# Reshaping a minibinder's interface with a helix-turn-helix protein

The target is a helix-turn-helix domain-containing protein, or possibly one domain of it. The site combines a helical surface with neighboring loops, where aromatic and aliphatic side chains lie among charged ones.

Target sequence: MDIDLQNKIFAITTQSELGRKFGKRPQTISVWFKNHVPAECVFSMAKALEWEVTPHELRPDLYLNPIDGIPADKQNTI

The starting minibinder, 87 residues long: QTLPEKISKKYARKILKKIEENGDRVDAEVLQLADEVEAFLKEVKGDPDMPEELFFQMQSFVNALRNPEVPISSIKEMGEAILKFGQ

Predicted starting complex, target first:
Amino acid sequence: MDIDLQNKIFAITTQSELGRKFGKRPQTISVWFKNHVPAECVFSMAKALEWEVTPHELRPDLYLNPIDGIPADKQNTI
Amino acid sequence: QTLPEKISKKYARKILKKIEENGDRVDAEVLQLADEVEAFLKEVKGDPDMPEELFFQMQSFVNALRNPEVPISSIKEMGEAILKFGQ
């Protein structure tokens, strides 16, 4: 996960908060930041980040369209 | 586990099995299955028994199957994520 993405995520939340939300140990969350968010966790991560970080931003190799995975009601919200 | 959840996982298993049988390739039979998934998603759009996350995962899976720029490893990862839904 590149540093610009990490900085964007850590402006919103912490590894401890993510660990509690996903029911994962901190070292599991740390591995995600060293590598990537697992595909099964991308939607939950984007939701936890209040869609300020999108599925496309989290995993551009899986979600090629910039609006992929954003709920329709969030795509039009200001 | 709802009926739409069961159907979604059945499609994911079928698609992944067919890809493996074809030597890790998306062929015409896999693309026909992707068309069936798209029709299914249209029928369950907004259905309270179809979880929003699973709907997203299934729609993104169809998009990836239809895009030759998506590596087969990414397609397999997306299918496996669908199978893990609700665990």

Binder helix 3 lies across target F43 and Y63, while helix 4 meets target A39 and L62 and forms salt bridges with R59 and E40. All structures and outcomes here are computed rather than measured, with binding predicted from a model's score for the interface. Each mutant is made from the working design, the best one so far.

## 1. V70→E, S74→G and A81→Q

With V70→E, S74→G and A81→Q together, predicted binding is much weaker. Originally, the binder's loop residue V70 touches target L64; on helix 4, S74 grazes target D61 and L62, and A81 rests against target A39 and E40. The mutant cannot be placed reliably. Larger polar groups may suit positions 70 and 81 poorly, but no substitution can be singled out.

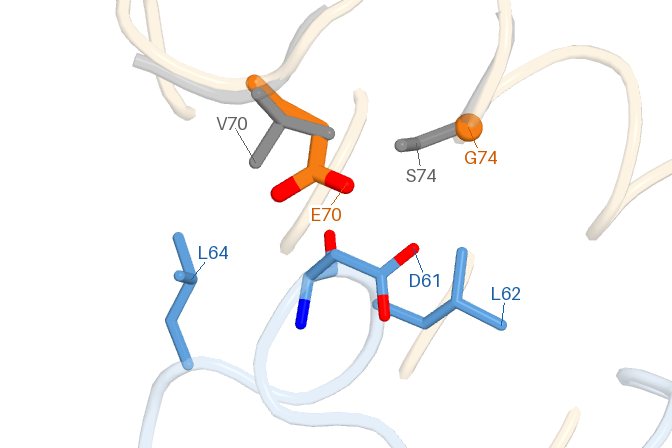
V70→E and S74→G laid onto the earlier pose near target D61, L62 and L64, with old side chains gray, new ones orange and target residues blue. Here and below, any dashes link polar atoms that lie close in one sampled model; the text counts only contacts that most of the models share.

## 2. F56→K

F56→K, on helix 3, is predicted to be severely damaging. The phenylalanine lies against target F43, P55, Y63, D68 and G69, whereas lysine yields no trustworthy complex. Burying a charge in this largely nonpolar patch is probably too costly.

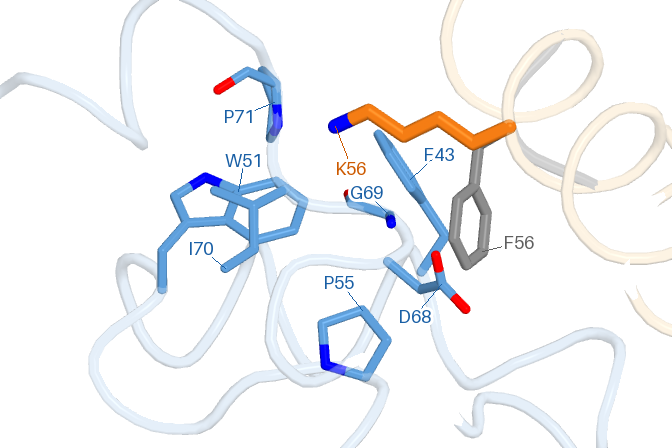
F56→K overlaid on the earlier pose, near target F43, P55, D68 and G69.

## 3. E53→K

E53→K makes a far poorer predicted binder. The glutamate, on helix 3, leans against target F43, and reversing its charge leaves the binding mode uncertain. That contact alone does not explain so large an effect.

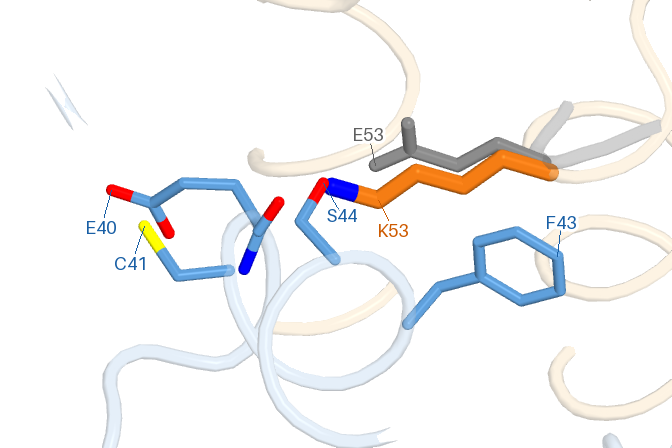
E53→K superposed on the earlier pose, beside target E40, F43 and S44.

## 4. F56→M

F56→M is predicted to boost binding and enters the working design. Methionine keeps target F43 and G69, gives up P55, Y63 and D68, and reaches I70. Binder S60 also gains a hydrogen bond to the backbone of target L62. A flexible hydrophobic chain may let helix 3 settle more comfortably than the rigid ring does.

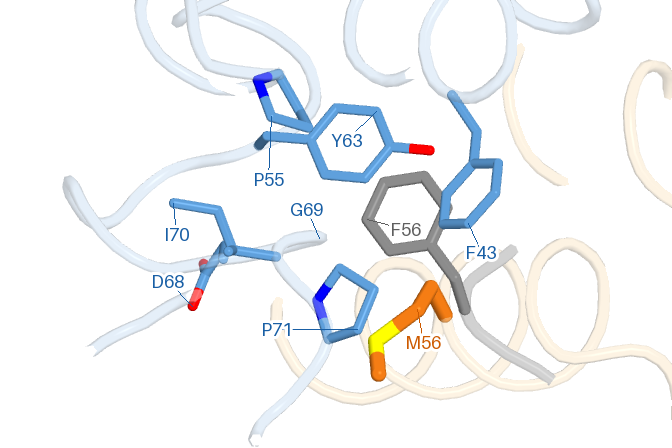
F56→M among target F43, Y63, G69 and I70.

## 5. E69→K

The E69→K mutant is inferior by the score. Neither side chain at this binder loop position makes a lasting target contact. The hydrogen bond from binder S60 to target L62 disappears, so the effect may be indirect, but its cause is unclear.

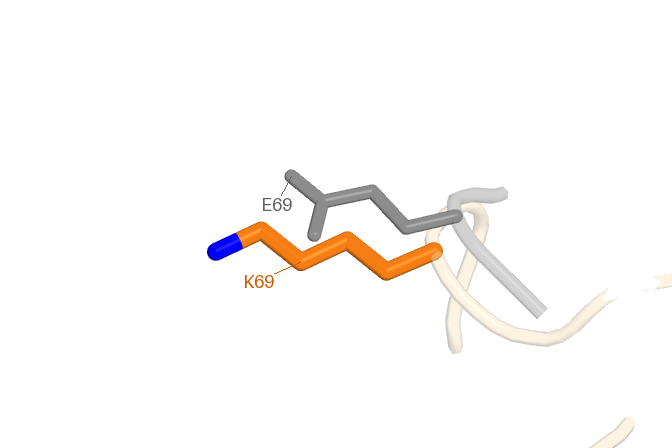
E69→K, with no target residue near enough to draw.

## 6. M78→P

M78→P is predicted to diminish binding greatly. Proline touches target L62 as methionine does, and binder E77 gains a hydrogen bond to the backbone of target A39. However, binder E52 and N67 lose target F43 and L64, respectively. Proline lacks the amide hydrogen that a helix relies on, so it may distort helix 4 and shift the wider interface.

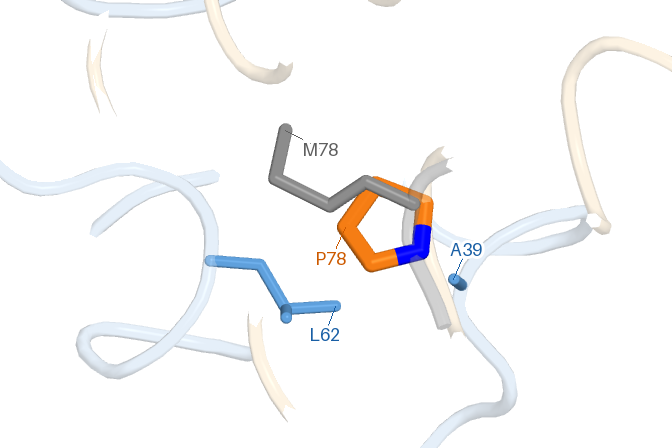
M78→P beside target A39 and L62.

## 7. V44→I, M56→N and S60→T

Combining V44→I, M56→N and S60→T gives much weaker predicted binding. Binder position 44, on helix 2, stays out of the interface. Binder N56 loses target I70 but hydrogen-bonds to the G69 backbone, while binder T60 keeps target Y63 and loses the bond to L62.

Polar contacts appear elsewhere, including a salt bridge from binder E52 to target K47, as binder E52 and N67 release target P71 and L64. Polar groups must shed water to pair up, so these gains may not repay the lost packing. The individual contributions remain unresolved.

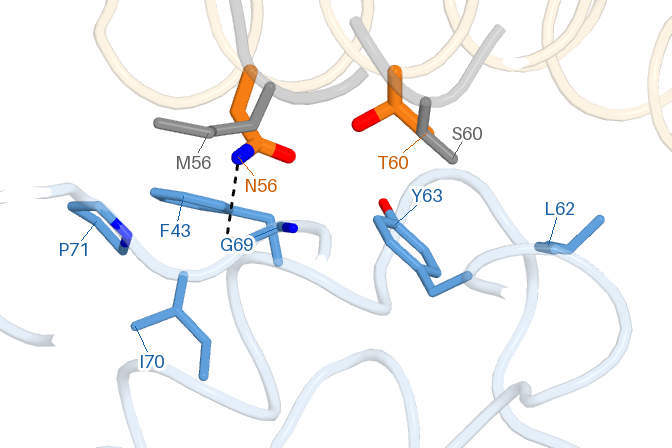
M56→N and S60→T with target F43, L62, Y63 and G69.

## 8. E52→D

Though chemically conservative, E52→D is far inferior by the score. The glutamate on helix 3 reaches target F43 and P71, despite the nearby negative charge of target D73. Aspartate, one methylene shorter, holds no steady contact, and binder S60 and N67 lose their links to target L62 and L64. Reach seems to matter, and aspartate's lower helix propensity may add to the cost.

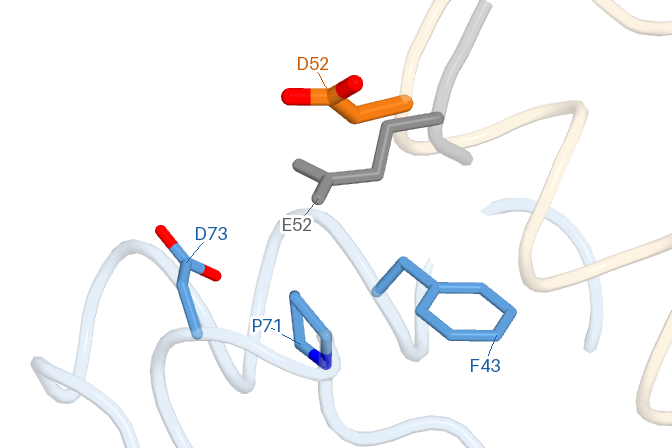
E52→D near target F43, P71 and D73.

## 9. E53→M, S74→Q and A81→V

The mutant carrying E53→M, S74→Q and A81→V is a much poorer predicted binder. In the working design, E53 meets target F43, S74 skims target D61 and L62, and A81 meets target A39 and E40. No dependable arrangement emerges afterward. Crowding along helix 4 and loss of the glutamate are both plausible causes.

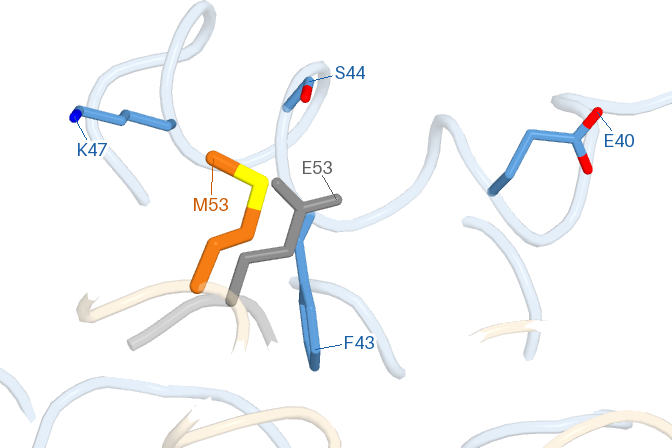
E53→M with target E40, F43, S44 and K47.

## 10. E77→S

Predicted binding is far weaker after E77→S. From helix 4, the glutamate runs along target A39 and L62 and forms a salt bridge with R59, although target D61 is close by. Serine offers neither that length nor that charge, which may be why the mutant finds no convincing placement.

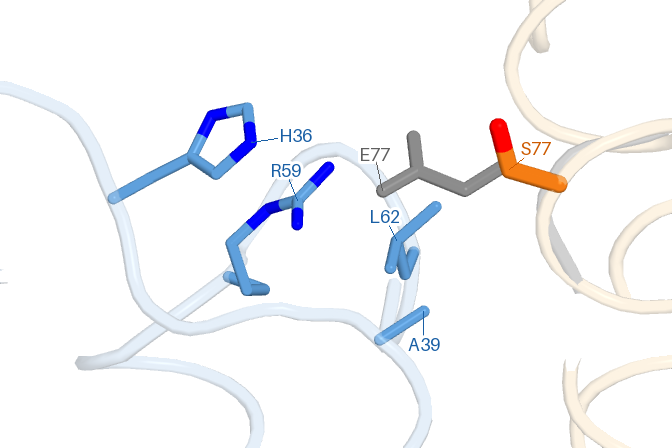
E77→S laid onto the earlier pose, near target A39, R59 and L62.

## 11. M56→T

M56→T is predicted to be tolerated, with essentially no change, so methionine stays. Threonine keeps target F43 and G69 but misses I70. Binder S74 gains a hydrogen bond to the backbone of target D61, while binder S60 and N67 lose their links to target L62 and L64. These shifts may roughly cancel.

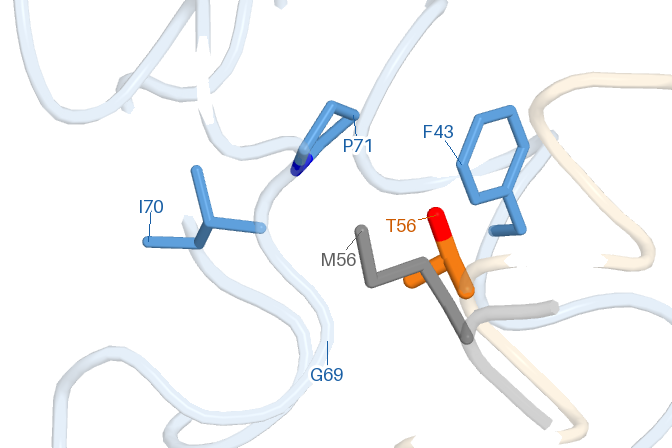
M56→T beside target F43, G69, I70 and P71.

## 12. S60→A

S60→A is far superior by the score and is carried forward. Alanine on helix 3 still rests against target Y63 but cannot make serine's hydrogen bond to the backbone of target L62. That bond probably does not repay the cost of burying a hydroxyl, and alanine also favors a helix more strongly.

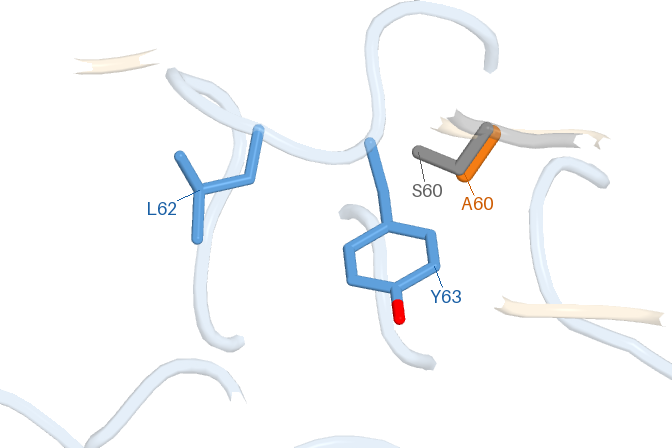
S60→A next to target L62 and Y63.

## 13. K18→R, M56→L and A64→L

Together, K18→R, M56→L and A64→L are predicted to be advantageous, and all three join the working design. Binder position 18, on helix 1, has no stable target contact either way. Leucine at 56 preserves methionine's current contacts with target F43, G69, I70 and P71.

Further along helix 3, binder A64 only brushes target L62 and L64, whereas the new leucine nestles against both. Binder M78 also gains target Y63. Fuller hydrophobic packing is an attractive explanation, but no mutant isolates any of these substitutions.

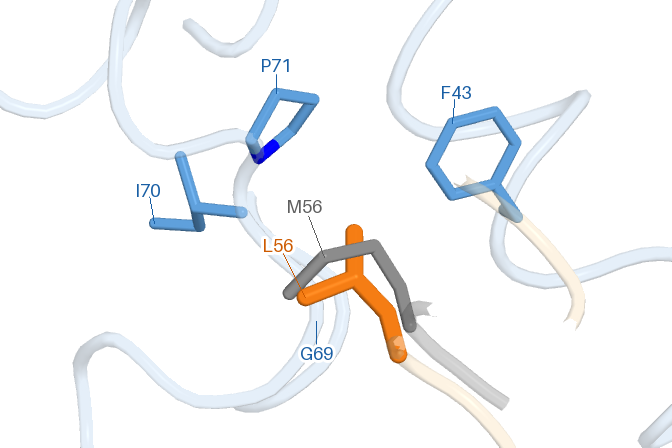
M56→L among target F43, G69, I70 and P71.

## 14. M78→I

M78→I leaves predicted binding about the same and is not adopted. Isoleucine retains the contacts with target L62 and Y63, although binder E77 slips away from target A39. This suggests that proline's problem at this position lies in the backbone more than in the loss of methionine.

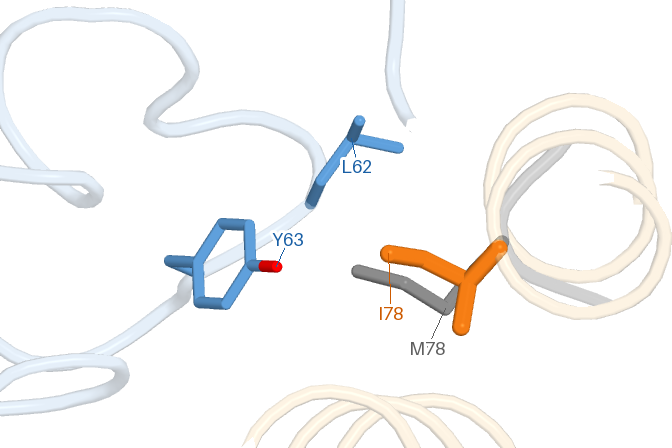
M78→I against target L62 and Y63.

## 15. E53→Y, E77→H and A81→I

E53→Y, E77→H and A81→I are jointly predicted to diminish binding sharply. Tyrosine keeps target F43, and histidine keeps target A39 and L62 but forfeits the salt bridge to R59. Isoleucine holds target A39 but loses E40. Binder K84 also loses its bridge to target E40, and binder L64 parts from target L64. The broken charge pairs are a likely cause, though the blame cannot be apportioned.

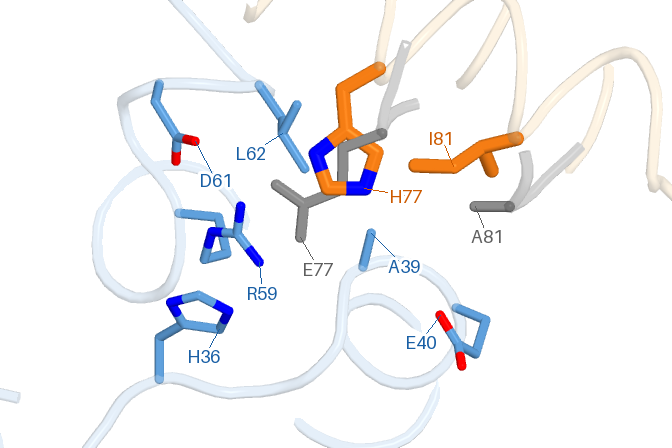
E77→H and A81→I near target A39, E40, R59 and L62.

## 16. A81→K

A81→K gives a poorer predicted binder. Like alanine, lysine touches target A39 and E40, but it forms no salt bridge, and the one between binder K84 and target E40 is lost. A long cationic chain one turn from K84 may displace or repel it.

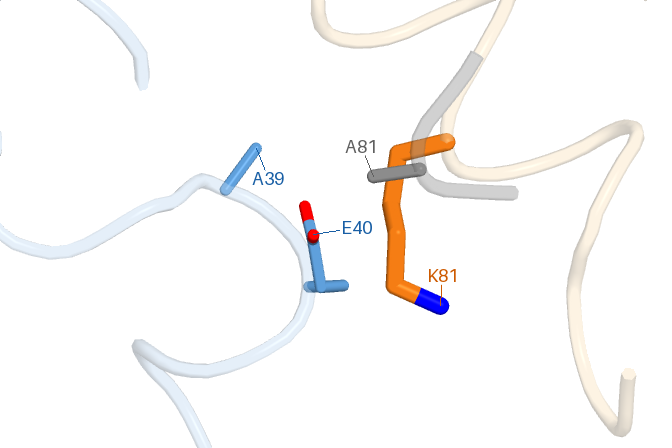
A81→K beside target A39 and E40.

## 17. E52→L

By the score, E52→L is about level with the working design, which keeps its glutamate. Leucine preserves the contact with target P71 and removes the like charge near target D73. That repulsion apparently costs little, and a nonpolar chain of similar reach can serve.

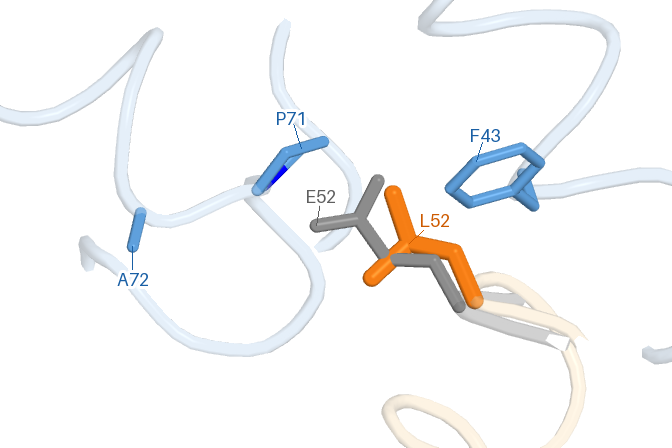
E52→L near target F43, P71 and A72.

## 18. E52→R, E77→D and K84→V

The combination of E52→R, E77→D and K84→V is predicted to be highly damaging. Arginine gains a salt bridge with target D73, and binder Q57 picks up target F43. Aspartate still pairs with target R59 but no longer lies along A39 and L62, while valine touches target E40 without lysine's salt bridge. The losses on helix 4 may outweigh the gains, although arginine could carry its own cost.

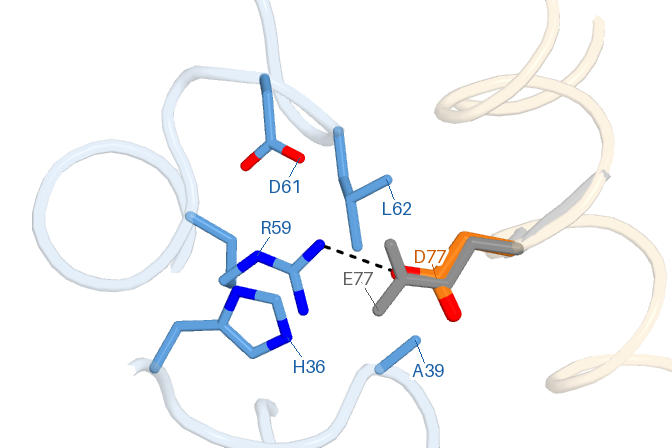
E77→D with target A39, R59, D61 and L62.

## 19. E52→F

With E52→F, predicted binding is weaker, and the glutamate stays. The ring keeps target P71, adds F43 and removes the like charge near D73, so the contacts do not explain the decline. Its rigid bulk may fit less well than glutamate or leucine.

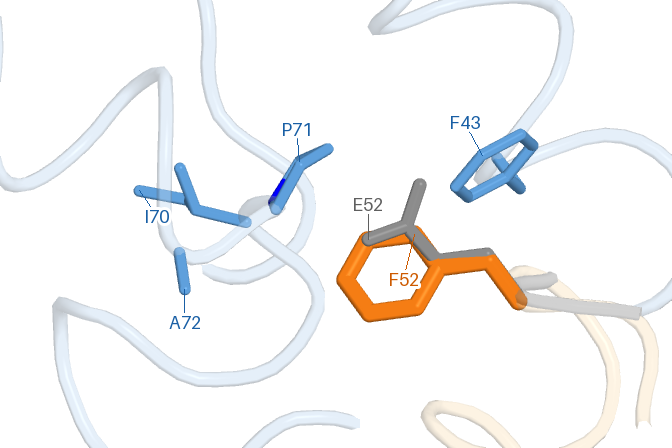
E52→F beside target F43, I70, P71 and A72.

## The resulting design

The best design is mutant 13, which differs from the start by K18→R, F56→L, S60→A and A64→L. Its predicted binding is far stronger than the starting design's, and its interface is modelled with confidence.

Final sequence: QTLPEKISKKYARKILKRIEENGDRVDAEVLQLADEVEAFLKEVKGDPDMPEELFLQMQAFVNLLRNPEVPISSIKEMGEAILKFGQ

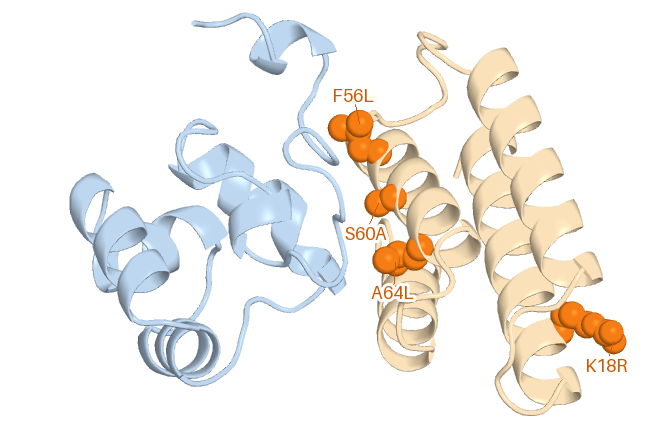
The whole final complex, with the target pale blue, the binder pale orange and side chains that differ from the start as orange spheres.

## What this target wants from a binder

On binder helix 3, the predictions favor a nonpolar center. Position 56 takes methionine or leucine against target F43, G69, I70 and P71, with threonine tolerated. Alanine at 60, against target Y63, gives the clearest single gain, and leucine at 64 may help by covering target L62 and L64. Nearby, position 52 suits glutamate or leucine reaching target P71, and position 53 is best left as glutamate beside target F43.

On helix 4, they favor glutamate at 77, which both pairs with target R59 and lies along A39 and L62. Methionine or isoleucine at 78 covers target L62 and Y63, and alanine at 81 appears to leave lysine at 84 free to pair with target E40.

The predictions argue against lysine at binder positions 53, 56, 69 or 81, proline at 78, serine at 77, and aspartate or phenylalanine at 52. Overall, they favor snug nonpolar packing with the helix 4 salt bridges intact over the addition of further polar contacts.